# Reading a nanobody interface on a glutathione transferase

The nanobody in this tutorial covers a patch of helices and adjoining loops on a glutathione transferase from Oppiidae, a surface that mixes charged side chains with prolines. Every structure and outcome here is a computer prediction, and none has been confirmed by experiment.

Target sequence: MSSAPVPTLGYWECRGMGQPIRSLLAYAGVNYTDKRYKFSVSEIWESDKTDTLGLDFPKLPYYIDGDLKLSQSMSILRYLGRKYALVATDDRQRALQDMCEQQVIDMAQSFVKTIVFAADYKAKTSDYLSSTLKPQLDLLVKFLADKQWLIGGQLSYVDFIAYEVMDWLRRFTPETIGKYATIGQYLDRFEALPAINAYQNSVQYKPGPIMGHGDGWNL

Starting nanobody: QVQLQESGGGLVQPGGSLRLSCAASGFTITDYYMSWVRQAPGEGREWVSSIHGIHGITFYAKSVKGRFTIARDNVKNTLYLLMDSLKSDDTAVYYCAKSKGLFGLRGASWGQGTQVTVSS

Folding the sequences together gives this model.
Amino acid sequence: MSSAPVPTLGYWECRGMGQPIRSLLAYAGVNYTDKRYKFSVSEIWESDKTDTLGLDFPKLPYYIDGDLKLSQSMSILRYLGRKYALVATDDRQRALQDMCEQQVIDMAQSFVKTIVFAADYKAKTSDYLSSTLKPQLDLLVKFLADKQWLIGGQLSYVDFIAYEVMDWLRRFTPETIGKYATIGQYLDRFEALPAINAYQNSVQYKPGPIMGHGDGWNL
Amino acid sequence: QVQLQESGGGLVQPGGSLRLSCAASGFTITDYYMSWVRQAPGEGREWVSSIHGIHGITFYAKSVKGRFTIARDNVKNTLYLLMDSLKSDDTAVYYCAKSKGLFGLRGASWGQGTQVTVSS
Repeated sequence: MSSAPVPTLGYWECRGMGQPIRSLLAYAGVNYTDKRYKFSVSEIWESDKTDTLGLDFPKLPYYIDGDLKLSQSMSILRYLGRKYALVATDDRQRALQDMCEQQVIDMAQSFVKTIVFAADYKAKTSDYLSSTLKPQLDLLVKFLADKQWLIGGQLSYVDFIAYEVMDWLRRFTPETIGKYATIGQYLDRFEALPAINAYQNSVQYKPGPIMGHGDGWNL
Repeated sequence: QVQLQESGGGLVQPGGSLRLSCAASGFTITDYYMSWVRQAPGEGREWVSSIHGIHGITFYAKSVKGRFTIARDNVKNTLYLLMDSLKSDDTAVYYCAKSKGLFGLRGASWGQGTQVTVSS
């Protein structure tokens, strides 16, 4: 019996959109290589990008699983969701899953653009919180309703994305997130998953940095 | 028996510093959210800061961020709050709390509190 090579996830030395993938792999009990590229020595990624990996679309993150070589974080998460049964199983629920994925990504993009990458984020914070974040949280709470997970009683790959983005926001503005009991309970529920609890208490879990670069908030 | 005992409060002038301690027994502080919560006279309780997990992830209320530091000594099973640049608005009884989630007081255990008074 031959051993299969372990998969490789390549991403920056930060959380970002690599971290939902790491959390999903940890949840699924996958043994993989977590290859991390430092921003301070970007030459290493530039070399791998052009020469050695055989990626069709060379970008971070990438995931190499045997002869399957993927890039694009959402493509990787959707692939892993299917592989490890973390996807909705009927067409109606898949449509809601697709929509929820994009909504959570919009929340991430508005945060990163306004707060993480903007040198003037302190001047923009009050407006971001009141005009962008709170309406987004109100909608997410309404959508989650009394469900355990975003798509119902079963965990989906979108929950890994939502957890990560809510954890970024909780780090940035704990008082805003703290006003939403439903979100706090959702975060606690995810952290209580046995595999996630073990992972987050392991040396492989890195609590930061969130994005690893940018002129704004990045702790 | 879960027990939390706060100490280190006192009277201090504006701009001064204090270190609060919370000795914990009956549980391991790295298994929970450990928080400082304060209550000024006639007010409700106000969350101040939390620290969570083996990696020591910290959270701060906007009103104290940059001035207060939450810390712990895992060998002594003790939580600390290092308070710098104290203002009269910081006058309150400070409580140590153990809970299962950030801001979540479900299953919370509380200490007796320690008084901090900031006045000229």

Numbering runs sequentially along each chain, not by an antibody scheme. All mutations are in the nanobody, and residues numbered above 120 belong to the target. Each mutant is built on the running best, initially the starting nanobody.

## 1. Positions 54 and 106

Q: Ile54 in CDR2 rests against Asn201, and Arg106 in CDR3 forms a salt bridge with Asp188. Judge isoleucine 54 to arginine with arginine 106 to proline: does predicted binding drop?

A: Yes, sharply, and no reliable pose emerges. Proline cannot keep the salt bridge, though either mutation could be responsible.

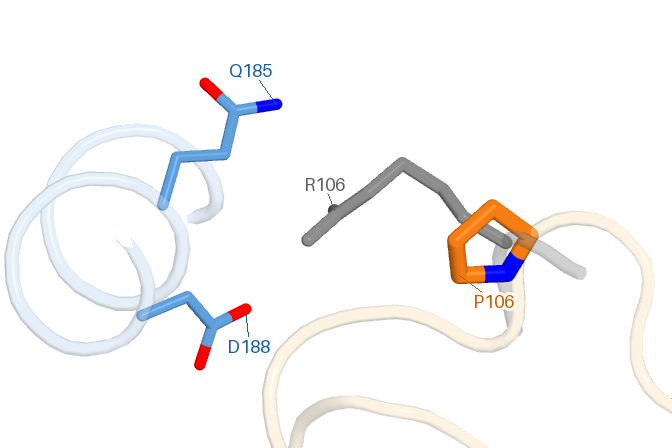
Arginine 106 to proline, overlaid on the earlier pose, with the old side chain gray, the new one orange, and target Gln185 and Asp188 blue. These views use one predicted model apiece and draw its polar contacts as dashes; a bond that most other predictions lack is treated as absent in the text.

## 2. Position 104

Q: Gly104 in CDR3 has no lasting target contact. Does glycine 104 to alanine hurt or help predicted binding?

A: It helps greatly and is carried forward. Ala104 only grazes Asp188, while nanobody Tyr33 gains a hydrogen bond to Glu191. Alanine, being less flexible, may steady the loop.

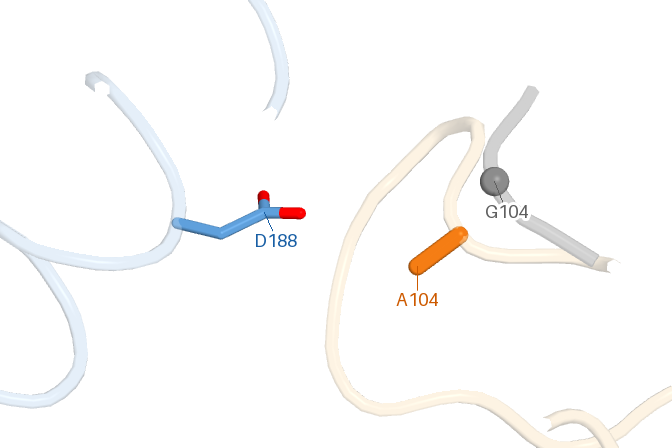
Glycine 104 to alanine, beside target Asp188.

## 3. Positions 33 and 54

Q: Tyr33 in CDR1 hydrogen-bonds to Glu191, and Ile54 touches Asn201. True or false: tyrosine 33 to tryptophan with isoleucine 54 to arginine is predicted to outperform the running best?

A: False, it falls far behind and cannot be placed with confidence. Losing the hydroxyl or adding a charge could each contribute.

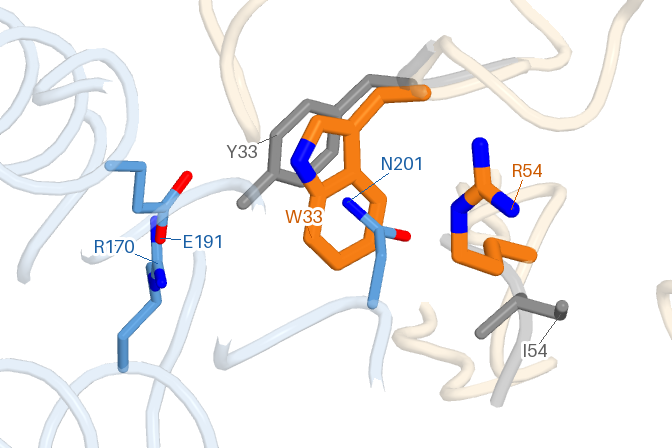
Tyrosine 33 to tryptophan and isoleucine 54 to arginine, overlaid on the earlier pose near target Arg170, Glu191 and Asn201.

## 4. Positions 57 and 103

Q: Ile57 in CDR2 lies against Arg171 and Pro207, and Phe103 in CDR3 against Pro174 and Gly178. With isoleucine 57 to valine and phenylalanine 103 to tyrosine, does modelled binding drop?

A: No, it climbs, and both are kept. Val57 retains the same partners. Tyr103 adds Arg170, Ile177 and Gly184 and hydrogen-bonds to the Pro174 backbone, while nanobody Tyr33 picks up a bond to Arg170. The new hydroxyl may matter, but neither mutation is tested alone.

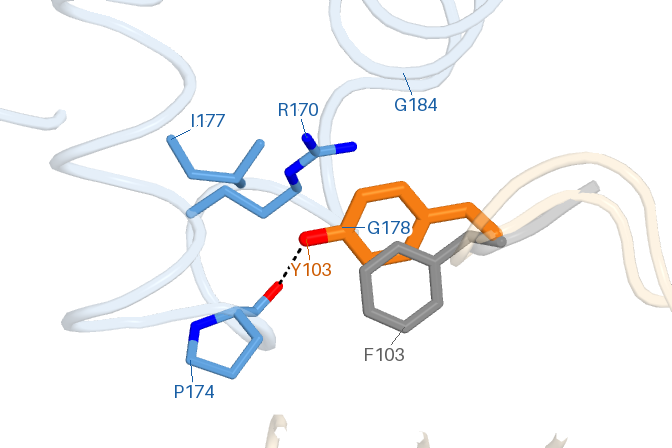
Phenylalanine 103 to tyrosine, among target Arg170, Pro174, Ile177, Gly178 and Gly184.

## 5. Position 100

Q: Lys100 in CDR3 just brushes Asp188. Does lysine 100 to arginine hurt or help computed binding?

A: It hurts badly. Arg100 finds no stable contact, the pose shifts, and nanobody Trp47 and Tyr103 lose their packing against Glu175 and Pro174, respectively. Why so mild a mutation moves the pose is unclear.

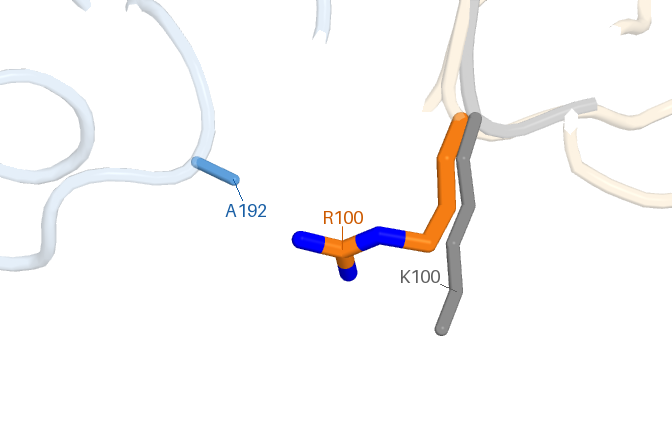
Lysine 100 to arginine, with target Ala192.

## 6. Position 103

Q: Tyr103 contacts Arg170, Pro174, Ile177, Gly178 and Gly184. True or false: tyrosine 103 to glutamine is expected to beat the running best?

A: False, it does far worse, with no dependable pose. Glutamine can hydrogen-bond but probably cannot replace the ring's broad packing.

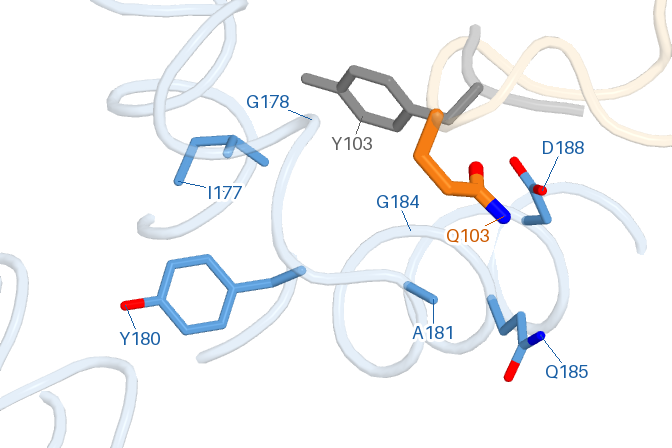
Tyrosine 103 to glutamine, near target Ile177, Gly178, Gly184 and Asp188.

## 7. Positions 101 and 102

Q: In CDR3, Gly101 skims Asp188 and Leu102 leans on Arg170. Judge glycine 101 to histidine with leucine 102 to aspartate: does predicted binding drop?

A: Yes, steeply, and the placement becomes uncertain. Histidine may crowd the loop, or aspartate may forfeit leucine's nonpolar packing.

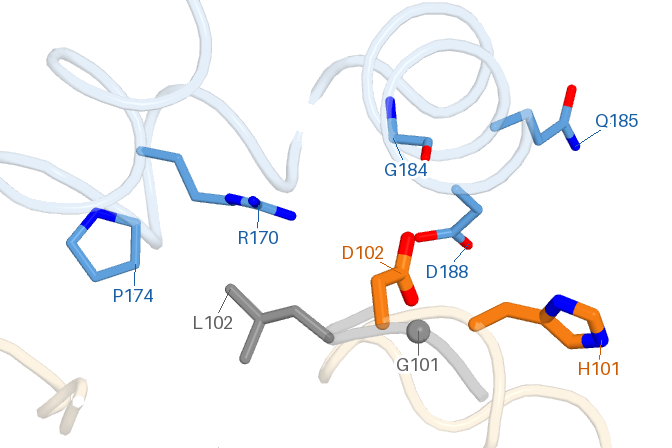
Glycine 101 to histidine and leucine 102 to aspartate, overlaid on the earlier pose near target Arg170, Pro174 and Asp188.

## 8. Position 57

Q: Val57 sits against Arg171 and Pro207. Does valine 57 to tyrosine hurt or help modelled binding?

A: It hurts severely, leaving no trustworthy pose. A space that accepts isoleucine and valine may be too tight for a ring.

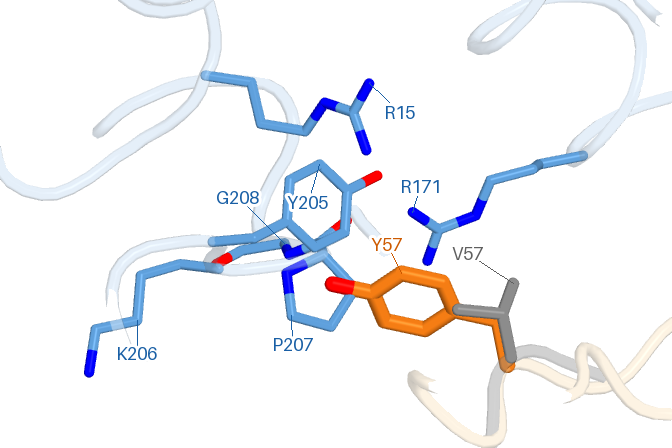
Valine 57 to tyrosine, overlaid on the earlier pose near target Arg171, Tyr205 and Pro207.

## 9. Position 52

Q: His52 in CDR2 hardly reaches Glu191. True or false: histidine 52 to lysine is predicted to outperform the running best?

A: True, and it becomes the new running best. Lys52 forms a salt bridge with Glu191, which apparently outweighs the nearby positive charge of Arg170.

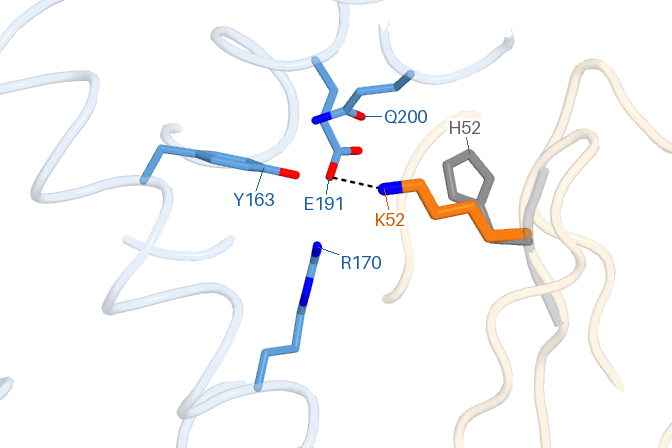
Histidine 52 to lysine, among target Tyr163, Arg170, Glu191 and Gln200.

## 10. Position 33

Q: Tyr33 hydrogen-bonds to Arg170 and Glu191. With tyrosine 33 to leucine, does computed binding drop?

A: Yes, by a wide margin. Leu33 holds no contact, probably because it is shorter and lacks a hydroxyl. Elsewhere in the nanobody, His55 gains a bond to the Gln200 backbone, but Ile54 loses its backbone bond to Asn201, and Tyr103 leaves Arg170 and Ile177.

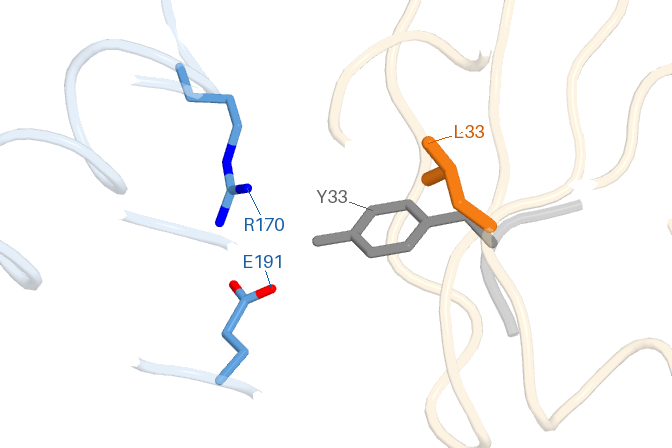
Tyrosine 33 to leucine, with target Arg170 and Glu191.

## 11. Position 55

Q: His55 in CDR2 hydrogen-bonds to the backbones of Ser202 and Tyr205 and rests on Tyr205 and Pro207. Does histidine 55 to tyrosine hurt or help predicted binding?

A: It hurts greatly. Tyr55 keeps those contacts and adds packing against Ser202, but nanobody Ile54 loses its bond to Asn201, and Leu102 and Tyr103 come off Arg170. The larger ring may nudge the whole interface.

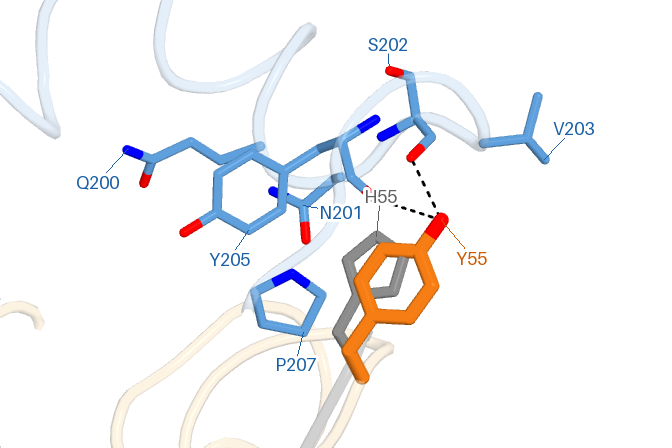
Histidine 55 to tyrosine, beside target Asn201, Ser202, Tyr205 and Pro207.

## 12. Position 103

Q: Tyr103 lies across the target's helices and bonds to the Pro174 backbone. True or false: tyrosine 103 to glutamate is expected to beat the running best?

A: False, it trails far behind. Glu103 instead touches Ala181, Gly184 and Gln185, with its backbone bonded to Asp188. These contacts seem a poor substitute for the ring's.

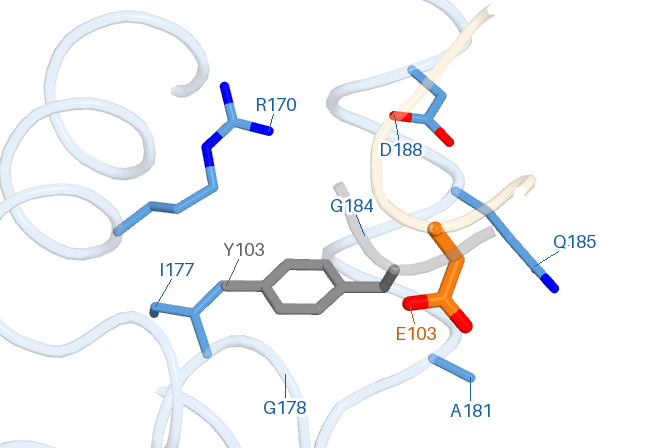
Tyrosine 103 to glutamate, near target Arg170, Ala181, Gly184, Gln185 and Asp188.

## 13. Positions 33 and 55

Q: Tyr33 bonds to Arg170 and Glu191, and His55 to the Ser202 and Tyr205 backbones. Judge tyrosine 33 to tryptophan with histidine 55 to arginine: does modelled binding drop?

A: Yes, heavily. Trp33 touches Arg170 but makes neither hydrogen bond. Arg55 loses the Ser202 bond and approaches positively charged Lys206. Both mutations plausibly contribute.

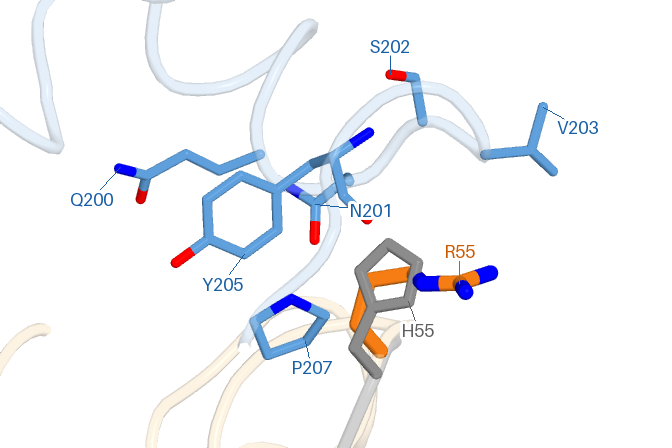
Histidine 55 to arginine, beside target Ser202, Tyr205 and Pro207.

## 14. Positions 53 and 103

Q: Gly53 in CDR2 grazes Asn201, and Tyr103 covers the patch around Pro174. Does glycine 53 to histidine with tyrosine 103 to lysine hurt or help computed binding?

A: It hurts badly, and no convincing pose is found. Losing the ring fits earlier results, though added bulk at 53 could also matter.

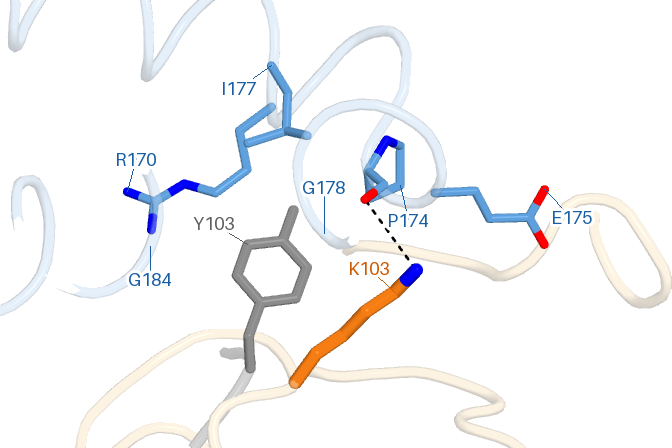
Tyrosine 103 to lysine, near target Arg170, Pro174, Glu175 and Ile177.

## 15. Position 100

Q: Lys100 still brushes Asp188. True or false: lysine 100 to arginine, now alongside nanobody Lys52, is predicted to outperform the running best?

A: False, the two roughly tie, and lysine stays. Arg100 also just skims Asp188. This mutation was costly in mutant 5, so its effect may depend on the surrounding sequence.

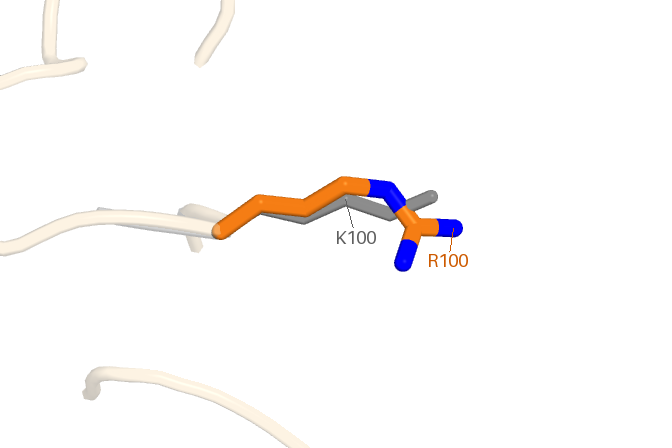
Lysine 100 to arginine, with no target residue near enough to draw.

## 16. Positions 55 and 104

Q: His55 engages Ser202, Tyr205 and Pro207, while Ala104 lightly touches Asp188. With histidine 55 to glutamine and alanine 104 to serine, does predicted binding drop?

A: Yes, it drops. Gln55 preserves histidine's contacts and Ser104 adds a hydrogen bond to Asp188, so the contacts do not explain the loss.

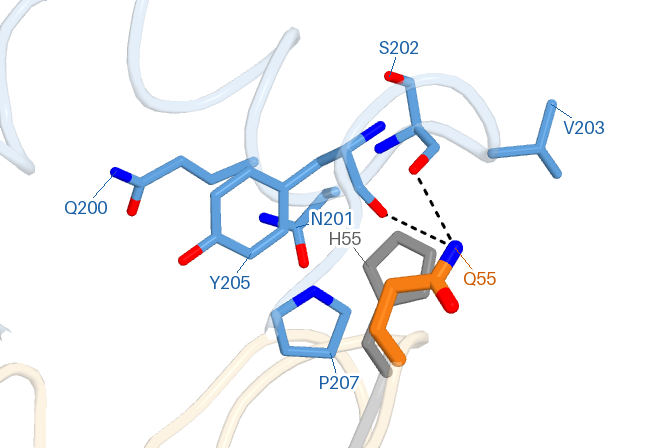
Histidine 55 to glutamine, beside target Ser202, Tyr205 and Pro207.

## 17. Position 58

Q: Thr58 in CDR2 makes glancing contact with Arg171. Does threonine 58 to glutamate hurt or help modelled binding?

A: Neither, and threonine stays. Glu58 forms no lasting contact, even with oppositely charged Arg171, which suggests a peripheral position.

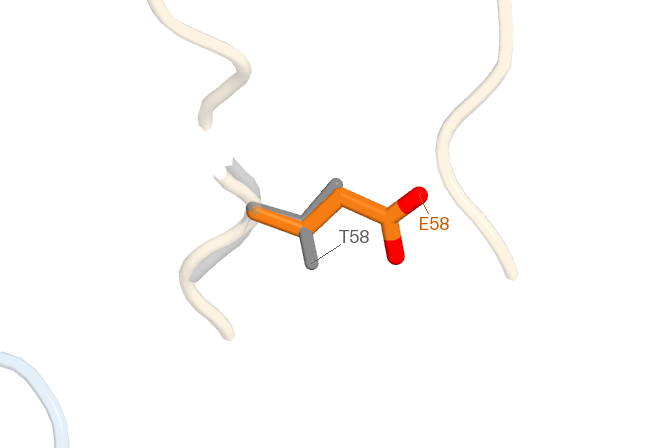
Threonine 58 to glutamate, with no target residue near enough to draw.

## What this target wants

The best design combines histidine 52 to lysine, isoleucine 57 to valine, phenylalanine 103 to tyrosine and glycine 104 to alanine. Its interface is modelled with confidence, and it is predicted to bind far better than the start.

Final nanobody: QVQLQESGGGLVQPGGSLRLSCAASGFTITDYYMSWVRQAPGEGREWVSSIKGIHGVTFYAKSVKGRFTIARDNVKNTLYLLMDSLKSDDTAVYYCAKSKGLYALRGASWGQGTQVTVSS

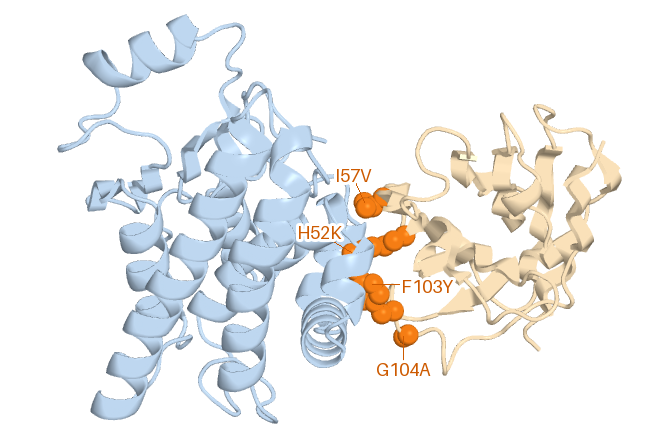
The final complex, with the target pale blue, the nanobody pale orange, and side chains that differ from the start as orange spheres.

On the target's helices, the predictions favor tyrosine at nanobody position 33, bonding to Arg170 and Glu191, and at 103, packing broadly and bonding to the Pro174 backbone. They also favor lysine at 52 opposite Glu191, and alanine over glycine at 104.

Along the target's loop, they favor histidine at 55 for backbone hydrogen bonds and a compact aliphatic residue at 57 against Pro207 and Arg171. Nanobody Trp47, Ile54, Phe59 and Leu102 supply further packing, though none is mutated alone.

The predictions disfavor removing either tyrosine, or putting a larger ring at 55 or 57. An extra local contact is no guarantee of improvement, so check what each mutation does across the whole interface.